Q: The target is imidazole glycerol phosphate synthase subunit HisH 1, from bacteria: MITGSTRRFPERLTSGGEILKIPHMGWNSVNFKREHTVFAKINPEAEFYFVHSYYPAPSDMDVVLGTTDYGITFCSVLAFKNLVAMQFHPEKSGRPGLQILKNFCAWRGSA

The starting nanobody, numbered sequentially along its chain, is: QVQLQESGGGLVQPGGSLRLSCAASGTSVSRFRHGWYRQAPGKERELVASINDRGRTNYAESVEGRFTISRDNVKNTLYLQMNSLKPEDTAMYYCRDYGYDSWGQGTQVTVSS

Predicted structure:
Amino acid sequence: MITGSTRRFPERLTSGGEILKIPHMGWNSVNFKREHTVFAKINPEAEFYFVHSYYPAPSDMDVVLGTTDYGITFCSVLAFKNLVAMQFHPEKSGRPGLQILKNFCAWRGSA
Amino acid sequence: QVQLQESGGGLVQPGGSLRLSCAASGTSVSRFRHGWYRQAPGKERELVASINDRGRTNYAESVEGRFTISRDNVKNTLYLQMNSLKPEDTAMYYCRDYGYDSWGQGTQVTVSS
Repeated sequence: MITGSTRRFPERLTSGGEILKIPHMGWNSVNFKREHTVFAKINPEAEFYFVHSYYPAPSDMDVVLGTTDYGITFCSVLAFKNLVAMQFHPEKSGRPGLQILKNFCAWRGSA
Repeated sequence: QVQLQESGGGLVQPGGSLRLSCAASGTSVSRFRHGWYRQAPGKERELVASINDRGRTNYAESVEGRFTISRDNVKNTLYLQMNSLKPEDTAMYYCRDYGYDSWGQGTQVTVSS
């Protein structure tokens, strides 16, 4: 069981002096904290397609596998036991997204 | 609380070498990915090198072959060995802990003749 909340991006989100649009839509990267089988062989600078106004805020930070910056830093990838969840759309994220799908299909649901 | 303390920056001539250190507390250099970033005046902060929890390293193309990231798990310290330094390497260098999304205060590296 993963506890926490779901939060919405602030209405006046800014980065570098520019107002960011909500929803967060477009290509962005993930700051992976550690290695995980589902995300093996992914270029650390790879970008993925995001389209969302809300993000998860888990109470247990150990389940956060990756974060993304969009005015704030938010949890974009969760991993816990046999569960992996990602905010981006791997099917719309080009070759890195296809690699994630390939890794997931081969994953036995542990470590 | 996570604290990251960079050191080892300074003024060096082109072609010279420096070794940066980042002493970490409140986190583990072996449990999480860690990296070195740099930011030159008027430019965006860029990733220079990273090392993950399995010891896999990645380097920016501009520094590959010249810089080496490493760590000492006993001292809980991250290193960046910088060889064959060029004027374009002049920047503030920052240590980053990905586990807790924490940054150090930076250490200045200046390469000039």

How does it sit?

A: Mostly against target loops. The binder's CDR2 gathers around target E35, while its CDR1 and CDR3 hydrogen-bond to target K33. All structures and outcomes here are model predictions, untested by experiment.

Q: Binder D53, in CDR2, rests on target R34 and E35, hydrogen-bonding to E35's backbone despite their like charges. Would D53L help or hurt?

A: Hurt badly, the prediction says. No reliable pose emerges. Leucine removes the charge repulsion but cannot make a side-chain hydrogen bond, which may matter more.

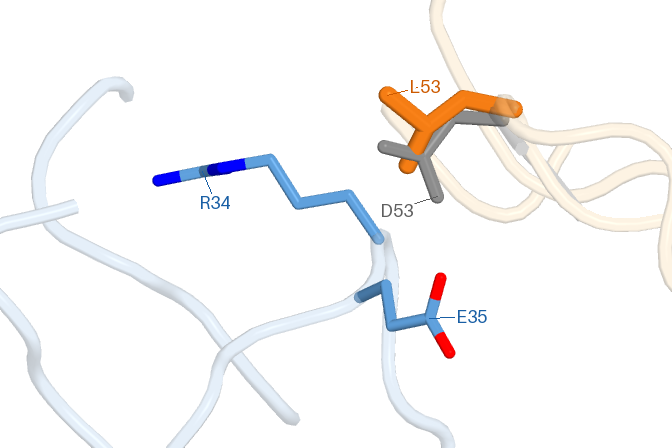
D53L beside target R34 and E35, with the old side chain gray, the new orange and target residues blue. Here and below, any dashes link polar atoms that lie close in one sampled model; the text follows the consensus of the predictions, so the two can differ.

Q: Binder R54, also in CDR2, lies against target E35. What's the effect of R54H?

A: Strongly negative for predicted binding, with no settled pose. Shorter, mostly uncharged histidine probably suits that glutamate poorly.

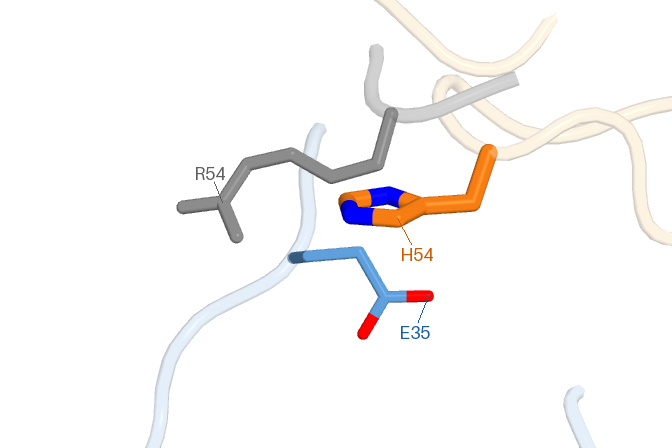
R54H beside target E35.

Q: In CDR3, binder R96 touches target N31, and G99's backbone hydrogen-bonds to target K33. Up, down or flat for R96S+G99S?

A: Far down in the model, which cannot place the binder confidently. Either replacement could be responsible.

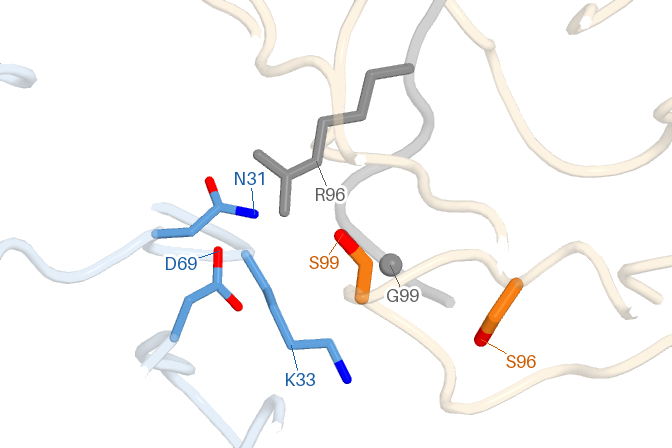
R96S+G99S near target N31, K33 and D69.

Q: How does G99N alone, at that same backbone bond, affect recognition?

A: Predicted recognition suffers greatly, leaving no dependable pose. The bond may need glycine's small size or flexibility.

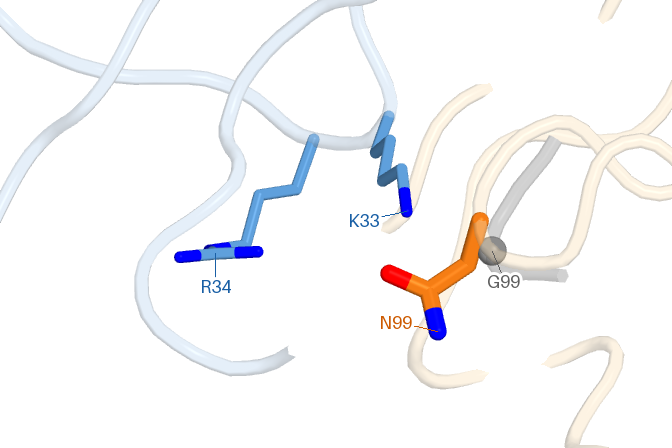
G99N near target K33 and R34.

Q: Would D53S+G99L, changing the binder's bonding partners for target E35 and K33, help or hurt?

A: The forecast is that it hurts severely, with no convincing placement. This fits the single replacements at both positions, though neither can be singled out.

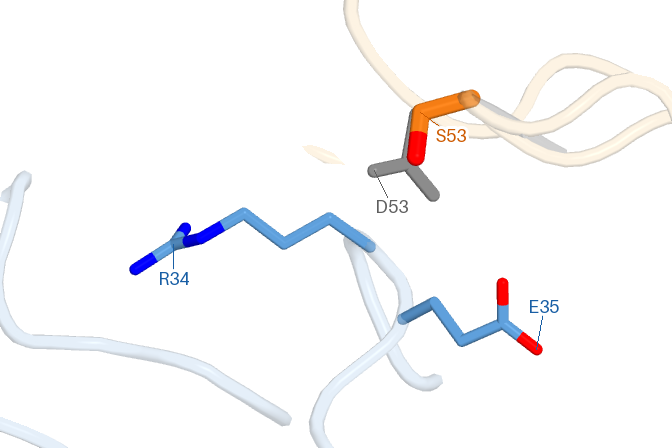
D53S near target R34 and E35.

Q: Binder R33, in CDR1, pairs backbones with target K33, and R56, in CDR2, salt-bridges target E35. What's the effect of R33S+R56K?

A: Very negative, as computed, and the pose is uncertain. Serine keeps the backbone and lysine the charge, so perhaps something more specific to arginine matters at one site or both.

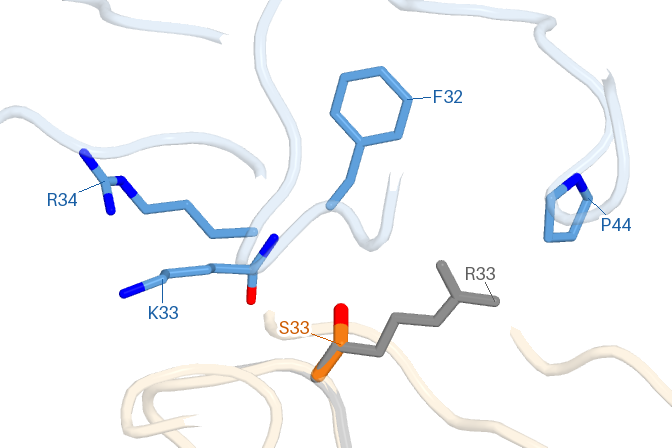
R33S near target F32, K33, R34 and P44.

Q: Binder F32, in CDR1, grazes target K33, while R56 bridges to target E35. Up, down or flat for F32D+R56Y?

A: Predicted binding is far down, without a trustworthy pose. Tyrosine cannot form the salt bridge, though losing the binder's phenylalanine may also disturb CDR1.

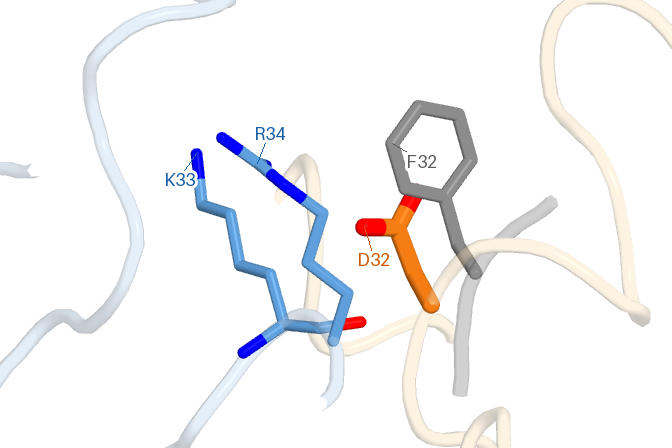
F32D near target K33 and R34.

Q: In CDR2, binder N52 only brushes target E35, and R54 leans on it. What does N52Y+R54K do to recognition?

A: Modelled recognition improves, making this the running best. Y52 lies against target R34 and E35, and K54 keeps its E35 contact. Elsewhere, binder R31 gains a salt bridge to target D62, and binder R33 packs against target K33. The ring plausibly fills spare room, but the two replacements cannot be credited separately.

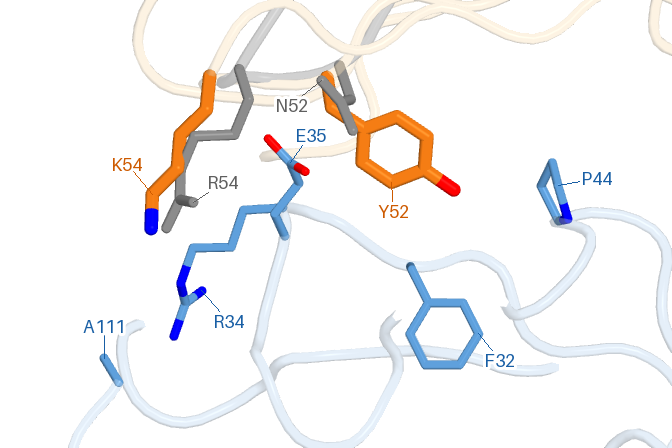
N52Y+R54K among target F32, R34, E35, P44 and A111.

Q: Binder R33 now bonds to the backbones of target F32 and K33, and R56 still bridges to target E35. Would R33P+R56Y help or hurt?

A: Hurt greatly, by prediction, and no clear pose forms. Proline lacks a backbone NH and tyrosine lacks the charge, so either could break an anchor.

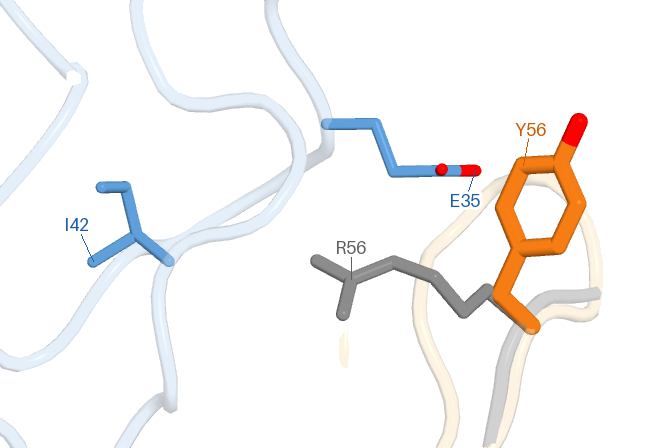
R56Y near target E35 and I42.

Q: Binder D53 bonds to target E35's backbone, and R56 pairs with its charge. What's the effect of D53Q+R56D?

A: Sharply negative in the calculation, with the placement unresolved. Aspartate at 56 would likely repel E35, and glutamine may be too long at 53.

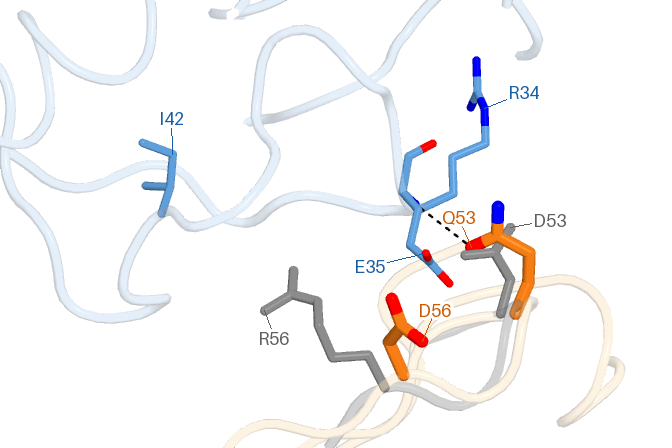
D53Q+R56D near target R34, E35 and I42.

Q: Binder Y52 rests on target R34 and E35. Up, down or flat for Y52F?

A: Up, in predicted binding, so N52F+R54K becomes the running best. F52 keeps those contacts and adds target F32 and P44, while binder D53 no longer crowds E35's charge. Without the hydroxyl, the ring probably settles better against these nonpolar neighbours.

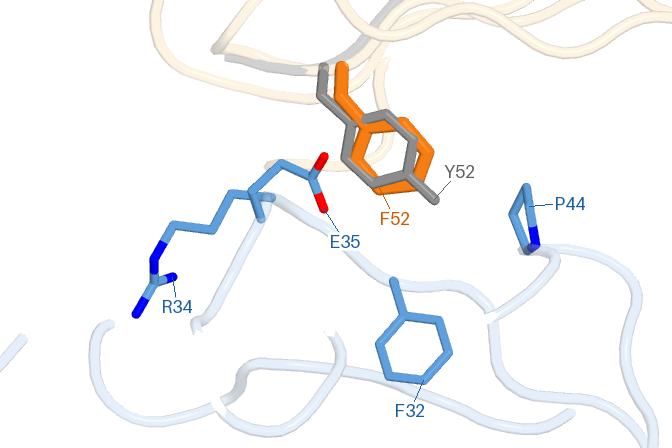
Y52F among target F32, R34, E35 and P44.

Q: Binder F52 sits in that patch, and Y98, in CDR3, touches target N31. How does F52N+Y98R affect recognition?

A: Recognition is predicted to suffer, and the pose changes. N52 merely skims target E45. R98 pairs backbones with target W27, packs against it and salt-bridges target E47. These contacts apparently fail to make up for the original arrangement.

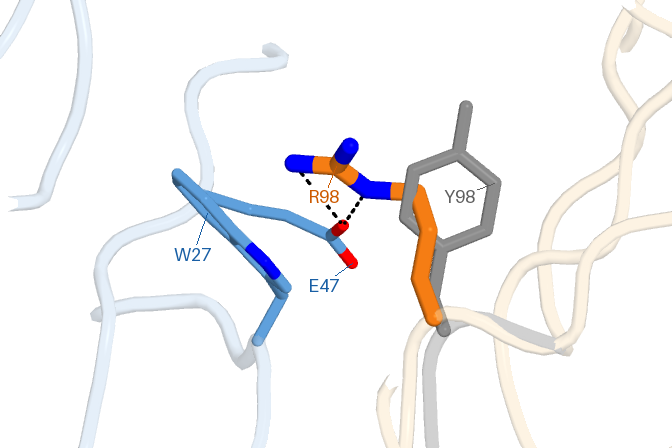
Y98R near target W27 and E47, with the earlier binder overlaid on the new pose.

Q: In the running best, binder R33 also salt-bridges target E45, and F52 reaches target F32 and P44. Would R33Q+F52Y help or hurt?

A: It is expected to hurt considerably. Q33 keeps the backbone bonds but loses the salt bridge and the packing on target K33, while Y52 loses target F32 and P44. Binder D53 nears E35's charge again. Gains from binder Y98 to target F32 and binder D101 to target T67 do not compensate. Restoring tyrosine undoes an earlier improvement, so glutamine's share is unclear.

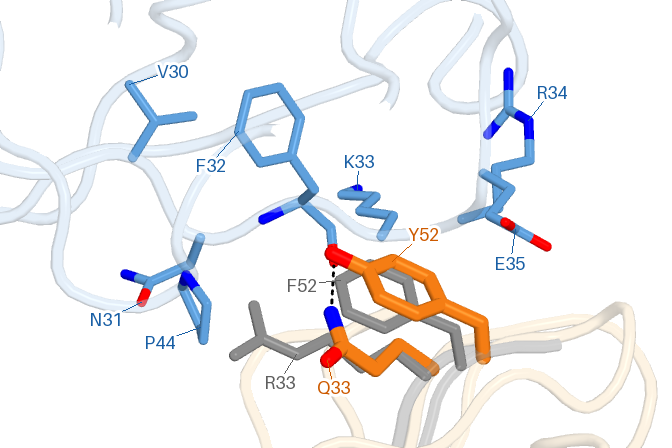
R33Q+F52Y near target V30, N31, F32, K33, R34, E35 and P44.

Q: Binder D53 touches target R34 and bonds to E35's backbone, while K54 lies against E35. What's the effect of D53H+K54R?

A: Negative, in the model. H53 touches R34 and E35 without the hydrogen bond, and R54 only grazes target E35 and A111. Either loss could explain the decline.

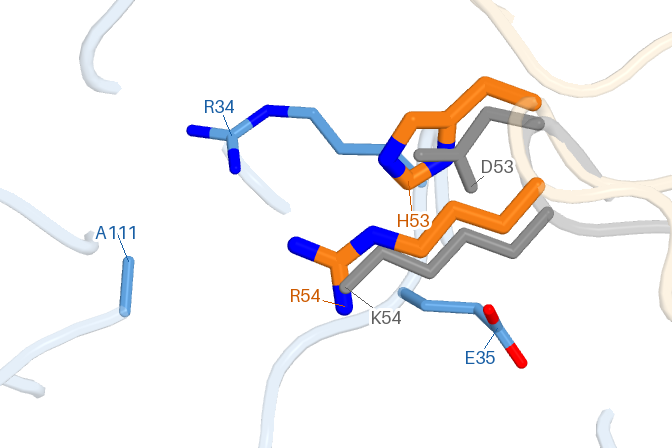
D53H+K54R near target R34, E35 and A111.

Q: Binder R96 and Y98 both touch target N31, with R96 now hydrogen-bonding to it. Up, down or flat for R96H+Y98T?

A: Steeply down, as predicted. H96 makes no lasting contact, and T98 just brushes target F32 and K33. Binder L47 gains target P44, but binder F52 loses target F32 and P44, and binder R33 stops packing on target K33. Releasing N31 may loosen the wider interface.

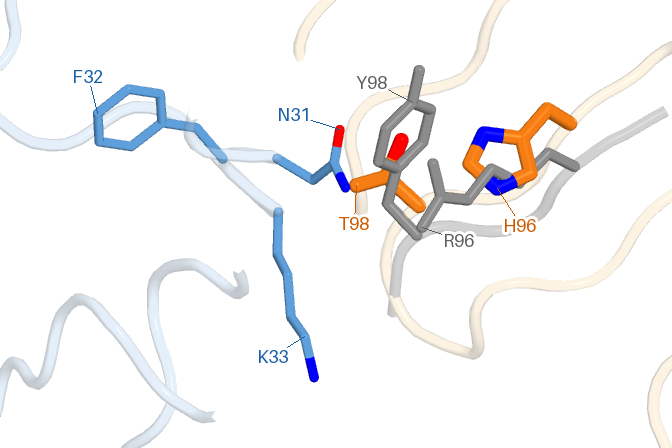
R96H+Y98T near target N31, F32 and K33.

Q: Binder F52 covers target F32, R34, E35 and P44, and Y98 meets target N31. What does F52I+Y98D do to recognition?

A: Computed recognition suffers heavily, with no credible pose. Branched isoleucine may not substitute for a flat ring, but Y98D could equally be responsible.

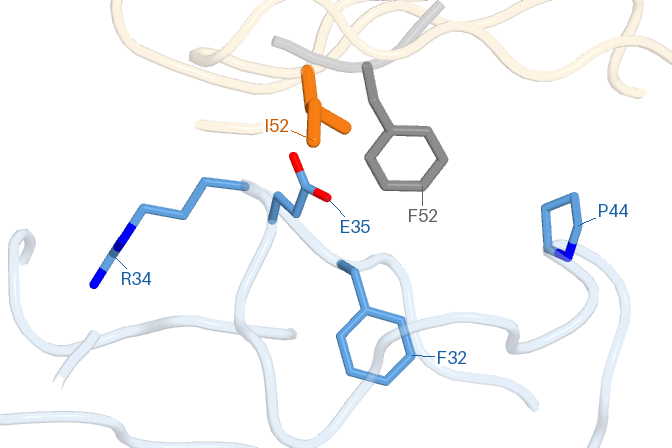
F52I near target F32, R34, E35 and P44.

Q: Which design comes out best overall?

A: N52F+R54K, predicted to be far better than the start, with a moderately confident interface: QVQLQESGGGLVQPGGSLRLSCAASGTSVSRFRHGWYRQAPGKERELVASIFDKGRTNYAESVEGRFTISRDNVKNTLYLQMNSLKPEDTAMYYCRDYGYDSWGQGTQVTVSS

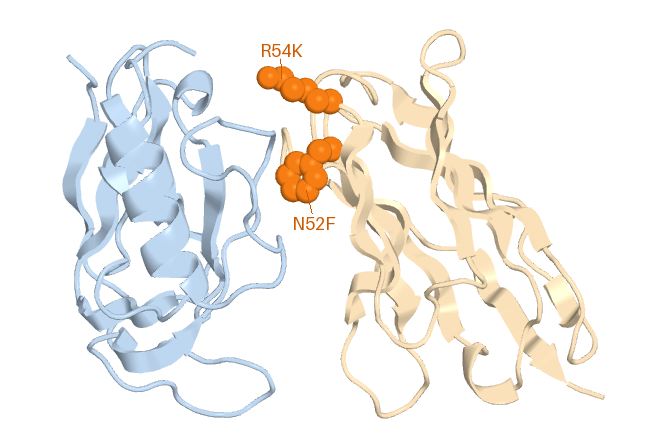
The final complex, with the target pale blue, the binder pale orange and side chains differing from the start as orange spheres.

Q: What does this target want from a binder?

A: The predictions favor phenylalanine at binder 52, against target F32, R34, E35 and P44. Around target E35, they favor aspartate at 53 for the backbone bond, lysine at 54 (never assessed alone), and arginine at 56, which salt-bridges E35 and bonds to target I42's backbone.

They also favor keeping binder R33 for the target's F32 and K33 backbone and E45's charge, G99 for target K33, and R96 and Y98 against target N31. Binder L47 and N58 add packing on target E45 and P44, respectively.

They disfavor a side chain at binder 99, losing the hydrogen bond at 53, and histidine at 54. Giving up the ring at 52 or replacing 33, 56, 96 or 98 also looks risky, although that evidence comes only from paired replacements.